Interviewer: What is the target?

Designer: A DUF5615 family PIN-like protein from Cytophagales, possibly just one domain of it. Our binder is a nanobody. All structures and binding effects here are computed estimates that experiments would have to confirm.

Interviewer: The target sequence is MTIVTKDSDFSDRILLSVPPPKIIHIRIGNVSMRDFHALISSVWEDILTLSKEYKLVIVFKDRLEAVN

The starting nanobody, numbered sequentially rather than by an antibody scheme, is QVQLVESGGGSVQAGGSLRLSCAASGKLSSNYAMGWFRQAPGKEREGVAALSKSRGIAYYADSVKGRFTVSLDNAKNTVYLQMNSLKPEDTALYYCAAIDNEYFPRGRPEDVDYWGQGTQVTVSA

The two are predicted to dock like this:
Amino acid sequence: MTIVTKDSDFSDRILLSVPPPKIIHIRIGNVSMRDFHALISSVWEDILTLSKEYKLVIVFKDRLEAVN
Amino acid sequence: QVQLVESGGGSVQAGGSLRLSCAASGKLSSNYAMGWFRQAPGKEREGVAALSKSRGIAYYADSVKGRFTVSLDNAKNTVYLQMNSLKPEDTALYYCAAIDNEYFPRGRPEDVDYWGQGTQVTVSA
Repeated sequence: MTIVTKDSDFSDRILLSVPPPKIIHIRIGNVSMRDFHALISSVWEDILTLSKEYKLVIVFKDRLEAVN
Repeated sequence: QVQLVESGGGSVQAGGSLRLSCAASGKLSSNYAMGWFRQAPGKEREGVAALSKSRGIAYYADSVKGRFTVSLDNAKNTVYLQMNSLKPEDTALYYCAAIDNEYFPRGRPEDVDYWGQGTQVTVSA
């Protein structure tokens, strides 16, 4: 199961089901829903690729980080 | 062919900091990743931190996240590892690595294309 979570500025959690457990942590800060969707869409393939190999993916406004 | 030259290793007390540098010379593709592995005596070589410039991705081992920061100076083709809050368990031979790949494989030294000679980091209690 993959867990998607945001920092306190966007208190949403999105749960993705991918064994083994993976976490996607959104650290974008305050943005409109339109800008949020555009950013996530632009990096989504990278997020999915990284989540296959890393237990934690952190999404910043200007970069991704992967932690294993 | 790419040559990697590490520097910056040494001895420090626990809680201290060190900064490693790795200069790359020769021909690297625009899609390469650069980073650091480490090997303590009797253990397997493990990935520590890396950076993929082309994808805007930084990679960290869980054990170093929040303490170590990887960065790149594009003008010098040099990757750095800033190591803060060092612990005795960080003691190891640190190797610079370059991979002709947009992504950095987790803990898989077999996928590395170029290695440096290594620089020793020793952290005393």

Where is the site?

Designer: It spans a target helix bearing Asp46, Thr49, Leu50 and Glu53, the adjoining Tyr54 and Lys55, and a strand from Arg63 to Asn68. The binder's CDR2 and neighboring framework pair with that strand, backbone to backbone, while CDR3 meets the helix.

Interviewer: Binder Gly56, in CDR2, has a backbone hydrogen bond to target Leu64. Is Gly56Asn a gain-of-affinity change?

Designer: Yes, predicted affinity improves, making this candidate the parent, the design to beat. Asparagine keeps that bond, adds one to target Asp62's backbone and rests against target Arg63. Its small amide probably suits this polar spot.

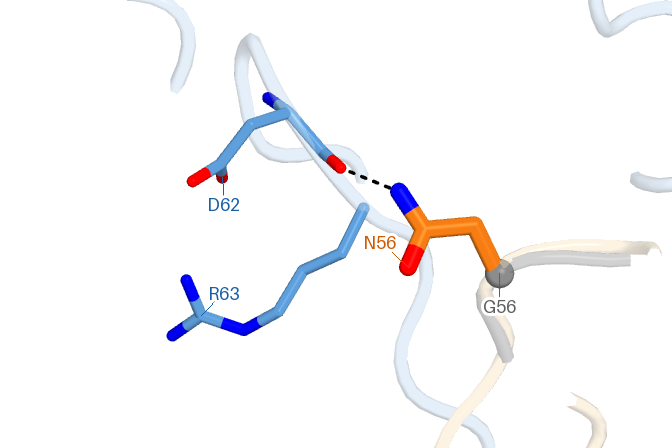
Gly56Asn near target Asp62 and Arg63, with the old side chain gray, the new one orange and target residues blue. Each close-up shows one of several predicted models, with close polar atoms joined by dashes; the text goes by what most predictions agree on, which may be fewer bonds.

Interviewer: Binder Ala58, also in CDR2, pairs with the backbone of target Leu64 and Ala66. Would Ala58Leu make a stronger or weaker candidate?

Designer: Weaker, the prediction suggests. Leucine reaches target Arg63 and Glu65, but binder Asn56 loses its bond to target Asp62. In this parent, the trade apparently doesn't pay.

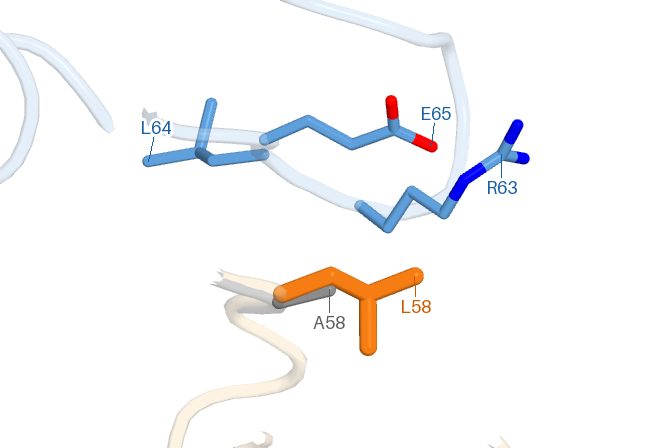
Ala58Leu near target Arg63, Leu64 and Glu65.

Interviewer: Binder Tyr59 lies against target Leu50, Tyr54 and Ala66, and CDR3's Phe104 bonds through its backbone to target Tyr54. Does Tyr59Lys + Phe104Tyr reduce binding?

Designer: Yes, predicted binding falls sharply, and no reliable bound arrangement emerges. Putting lysine's charge in a hydrophobic patch may be costly, though neither change is isolated.

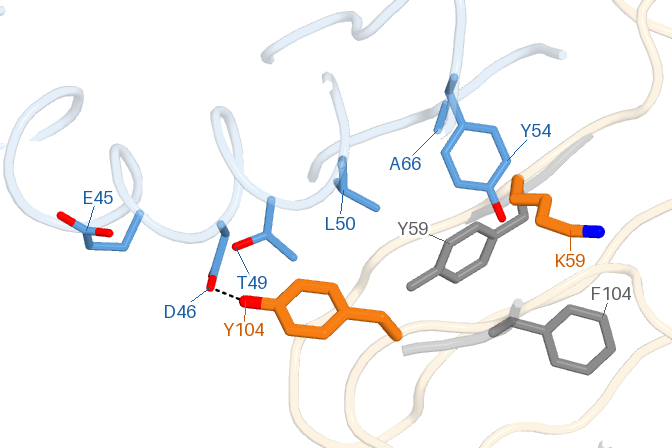
Tyr59Lys + Phe104Tyr near target Asp46, Leu50, Tyr54 and Ala66.

Interviewer: Binder Asn56 contacts target Asp62, Arg63 and Leu64. Does Asn56Met gain affinity?

Designer: No, it reduces predicted affinity. Only the backbone bond to target Leu64 survives there, consistent with the amide being useful in this parent.

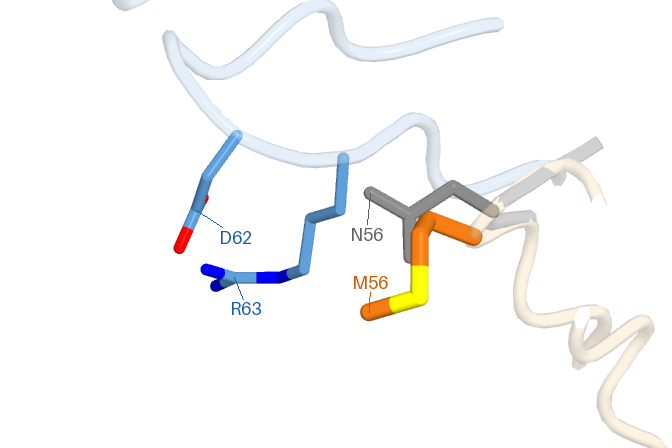
Asn56Met near target Asp62 and Arg63.

Interviewer: Binder Arg55 forms a salt bridge with target Asp46. In CDR3, Tyr103 contacts target Asp46 and Thr49, Arg106 bonds to target Tyr54, and Arg108 grazes target Glu53. Is Arg55Lys + Tyr103Asp + Arg106Gly + Arg108Pro stronger or weaker?

Designer: Weaker, as modelled. Gly106 keeps the backbone bond, but Lys55 and Pro108 make no lasting contact, and Asp103 only brushes target Leu50. Losing the salt bridge may matter, but any of these changes could contribute.

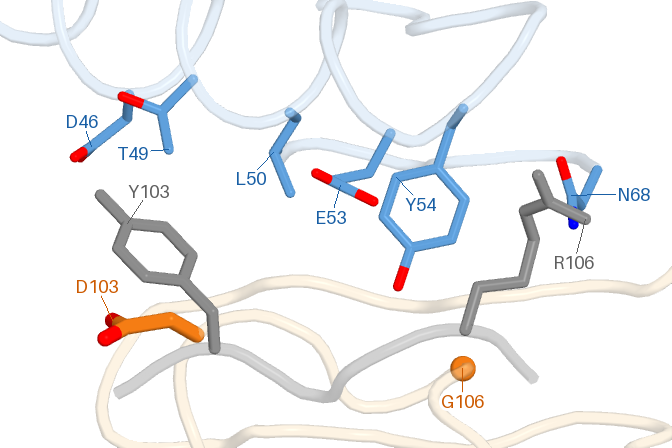
Arg106Gly + Tyr103Asp near target Asp46, Thr49, Glu53 and Tyr54.

Interviewer: Binder Ala58 makes only backbone bonds, and CDR3's Asp100 has no steady partner. Does Ala58Tyr + Asp100Glu reduce binding?

Designer: No, it increases predicted binding, giving a new parent. Tyr58 lies against target Arg63, and binder Ile57 gains contact with target Asp46. Aromatic rings pair well with arginine, a plausible explanation, although Glu100 could help without touching the target.

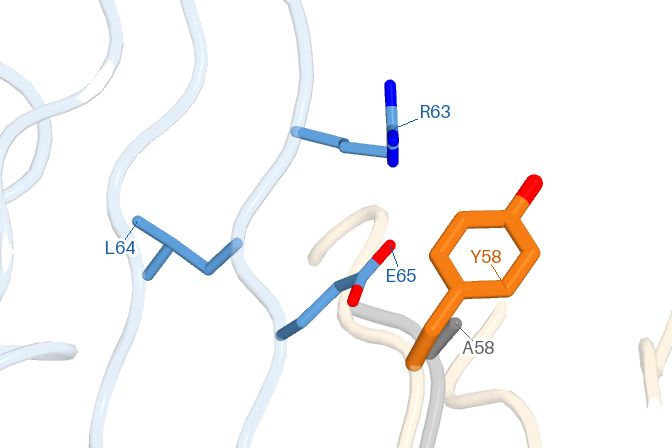
Ala58Tyr near target Arg63, Leu64 and Glu65.

Interviewer: Binder Tyr59 covers target Leu50, Tyr54 and Ala66, while Arg106 engages target Glu53 and Tyr54. Does Tyr59Val + Arg106Lys improve affinity?

Designer: No, predicted affinity is about unchanged, so the parent stays. Val59 retains only target Tyr54, which Lys106 merely skims and binder Pro105 now bonds to. Neither original side chain seems indispensable.

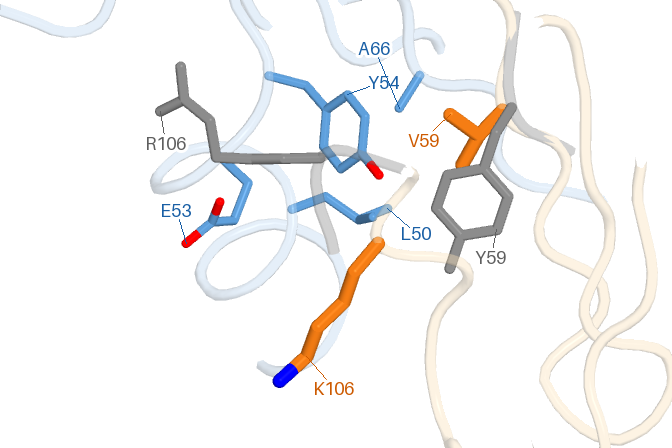
Tyr59Val + Arg106Lys near target Leu50, Glu53, Tyr54 and Ala66.

Interviewer: Binder Asn56 and Tyr58 both touch target Arg63, and Tyr59 and Arg106 both touch target Tyr54. Would Asn56Lys + Tyr58Arg + Tyr59Met + Arg106Tyr be stronger or weaker?

Designer: Weaker, by the prediction. Met59 and Tyr106 still reach target Tyr54, but Lys56 takes over binder Arg55's salt bridge to target Asp46, and Arg58 sits beside target Arg63. Repulsion between those arginines may contribute.

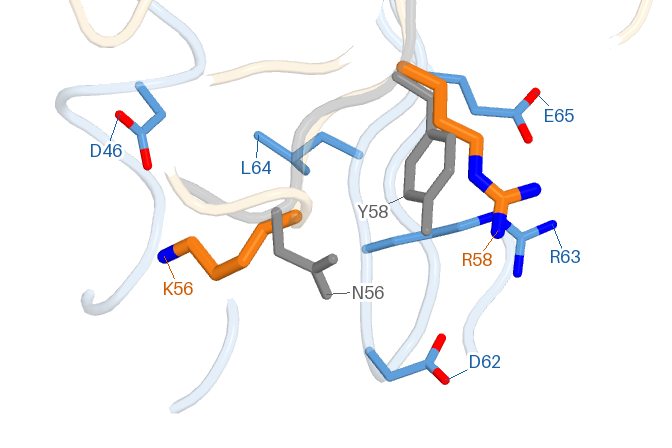
Tyr58Arg + Asn56Lys near target Asp46, Asp62 and Arg63.

Interviewer: With binder Tyr58 against target Arg63 and Phe104 bonded to target Tyr54, does Tyr58Leu + Phe104Tyr reduce binding?

Designer: Yes, predicted binding drops. Leu58 keeps the Arg63 contact, while Tyr104 settles on the target helix and hydrogen-bonds to its Asp46. Binder Tyr103 loses that same bond, and Tyr59 leaves target Leu50 and Ala66, perhaps outweighing the gains.

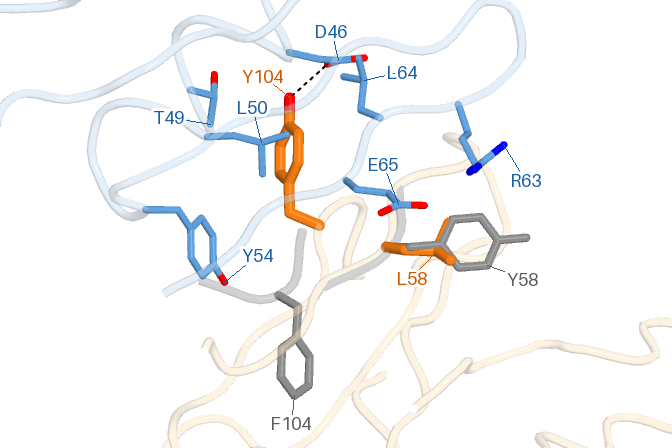
Tyr58Leu + Phe104Tyr near target Asp46, Thr49, Leu50 and Arg63.

Interviewer: CDR3's Gly107 hardly reaches target Tyr54, and Tyr58 still leans on target Arg63. Is Tyr58Leu + Gly107Ile an affinity gain?

Designer: No, computed affinity declines. Ile107 meets target Tyr54 and Leu58 moves to target Glu65. Again binder Tyr59 leaves target Leu50 and Ala66, and Tyr103 loses its hydrogen bond, suggesting a similar trade.

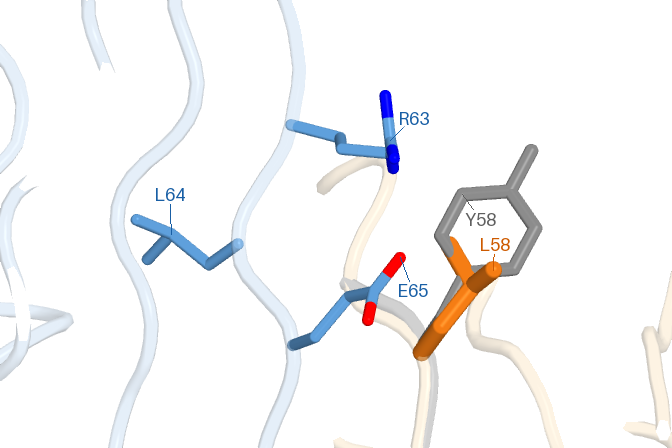
Tyr58Leu near target Arg63, Leu64 and Glu65.

Interviewer: Tyr58Gly + Glu100Asp removes the binder's ring from target Arg63 and shortens a residue with no steady contact. Stronger or weaker?

Designer: Weaker, it seems from the model. The backbone pairing holds, but position 58 loses target Arg63, and binder Ile57 loses target Asp46. Glycine offers no packing and may loosen the strand, though reverting position 100 could also matter.

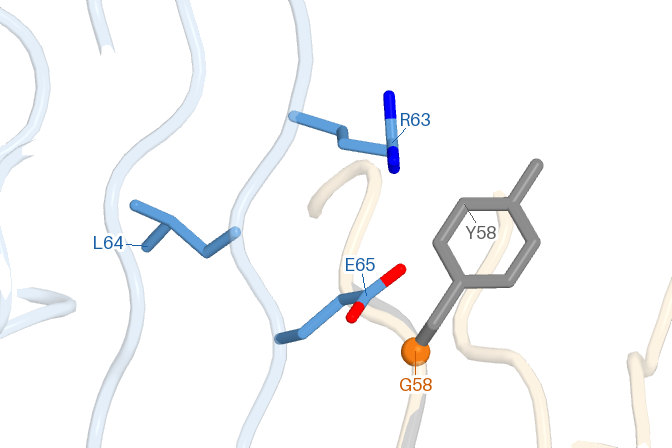
Tyr58Gly near target Arg63, Leu64 and Glu65.

Interviewer: Binder Ala33, in CDR1, and Glu102, in CDR3, lack steady contacts. Tyr58 touches target Arg63, and Tyr103 touches target Asp46 and Thr49. Does Ala33Ile + Tyr58Leu + Glu102Pro + Tyr103Asp reduce binding?

Designer: No, predicted binding holds, and we keep the parent. Leu58 spans target Arg63 and Glu65, while the other new residues have no stable partners. Binder Phe104 settles on target Thr49 and Leu50, and Arg106 forms a salt bridge with target Glu53, possibly offsetting contacts lost by Tyr103 and CDR2.

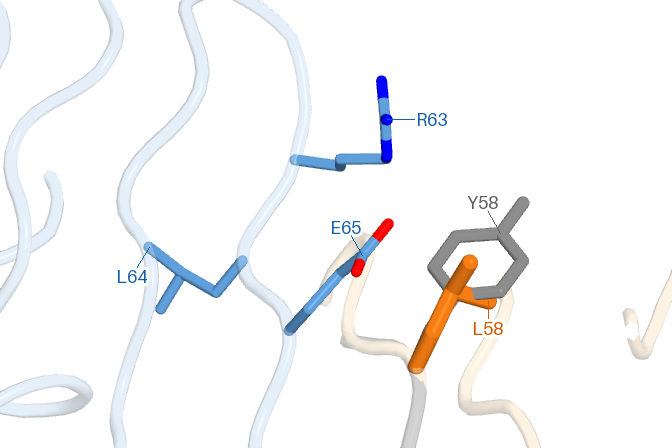
Tyr58Leu near target Arg63, Leu64 and Glu65.

Interviewer: Binder Asn56 bonds to target Asp62, and Phe104 to target Tyr54. Does Asn56Ser + Phe104Ile raise affinity?

Designer: No, it lowers predicted affinity. Ile104 reaches target Thr49 and Leu50, but Ser56 misses the Asp62 bond, and binder Tyr59 slips off target Leu50 and Ala66. Either change could be responsible.

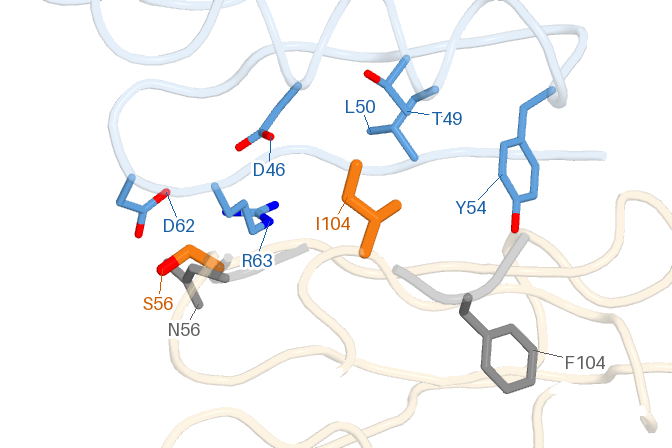
Asn56Ser + Phe104Ile near target Thr49, Leu50, Asp62 and Arg63.

Interviewer: Take Ala33Ile + Tyr58Leu + Glu102Pro + Tyr103Lys, again replacing the binder tyrosines that touch target Arg63 and Asp46. Stronger or weaker?

Designer: Much weaker, as predicted. The nanobody shifts, and its framework Asp62 loses a salt bridge to target Lys55. Only position 103 differs from the candidate that held level, so aspartate is favored over lysine here. Neither steadily touches the target, leaving the reason unclear.

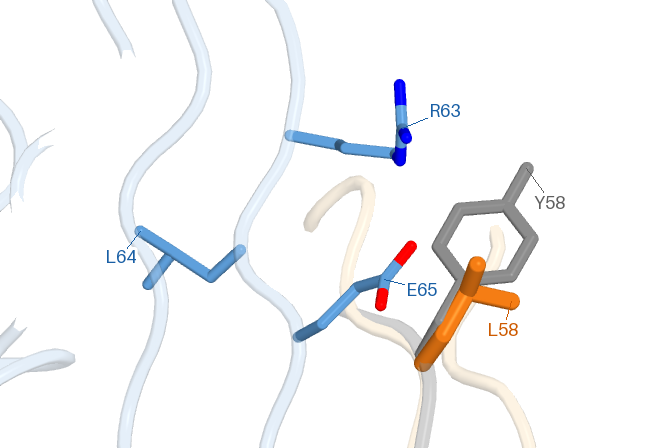
Tyr58Leu near target Arg63, Leu64 and Glu65.

Interviewer: Tyr58Leu + Glu102Pro + Tyr103Asp + Gly107Ile replaces those same tyrosines, the uninvolved glutamate and the glycine grazing target Tyr54. Does it reduce binding?

Designer: No, predicted binding increases, and this becomes the parent. Leu58 contacts target Arg63 and Glu65, Ile107 only brushes target Tyr54, and binder Phe104 covers target Asp46, Thr49 and Leu50. Asn56 loses its bond to target Asp62. Since Tyr58Leu + Gly107Ile alone fared worse, Pro102 and Asp103 together turn the result, perhaps by reshaping CDR3, as neither makes steady contact.

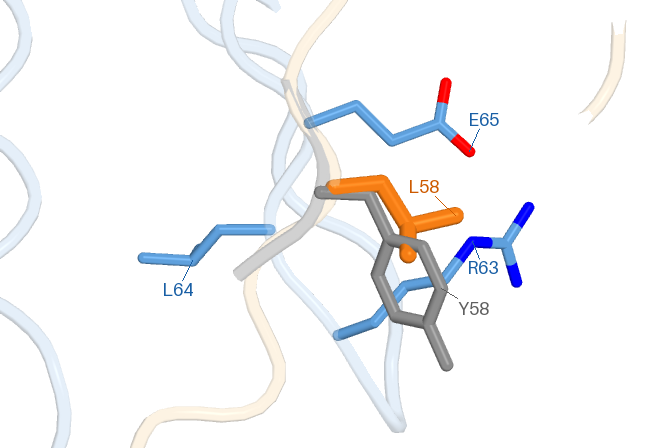
Tyr58Leu near target Arg63, Leu64 and Glu65.

Interviewer: In CDR2, Arg55 bridges to target Asp46, and Ile57 nestles against target Leu50 and Leu64. Is Arg55Met + Ile57Trp a gain-of-affinity change?

Designer: No, predicted affinity drops steeply, leaving no trustworthy model of the complex. Methionine cannot form the salt bridge, and tryptophan may be too bulky for the space by those leucines.

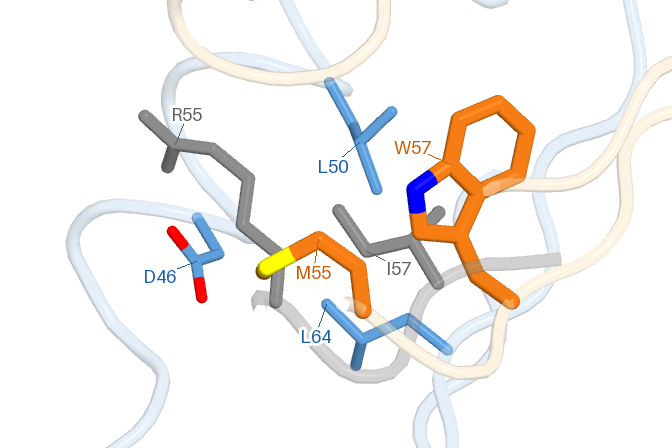
Ile57Trp + Arg55Met near target Asp46, Leu50 and Leu64.

Interviewer: Which design is best overall?

Designer: The one carrying Gly56Asn + Ala58Leu + Asp100Glu + Glu102Pro + Tyr103Asp + Gly107Ile. It is predicted to bind far better than the start, with a confidently modelled interface.

Its sequence is QVQLVESGGGSVQAGGSLRLSCAASGKLSSNYAMGWFRQAPGKEREGVAALSKSRNILYYADSVKGRFTVSLDNAKNTVYLQMNSLKPEDTALYYCAAIENPDFPRIRPEDVDYWGQGTQVTVSA

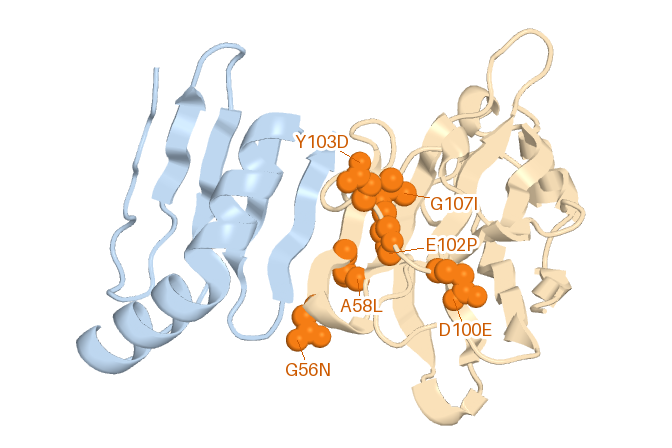
The final complex, with the target pale blue, the binder pale orange and side chains differing from the start as orange spheres.

Interviewer: So what does this target want?

Designer: The predictions favor backbone pairing between binder positions 56, 58 and 60 and the target strand. Around it sit salt bridges from binder Arg55, Asp62, Lys65 and Arg106 to target Asp46, Lys55, Glu65 and Glu53, respectively. Hydrophobic binder residues Ile57, Tyr59, Phe104 and Pro105 gather around target Leu50.

They also favor asparagine at binder position 56 and an uncharged packing side chain at 58, either tyrosine or, with the altered CDR3, leucine. Avoid methionine at 56 and lysine at 103. On evidence from combined changes only, be wary of lysine at 59, arginine or glycine at 58, tyrosine at 104, tryptophan at 57 and losing Arg55.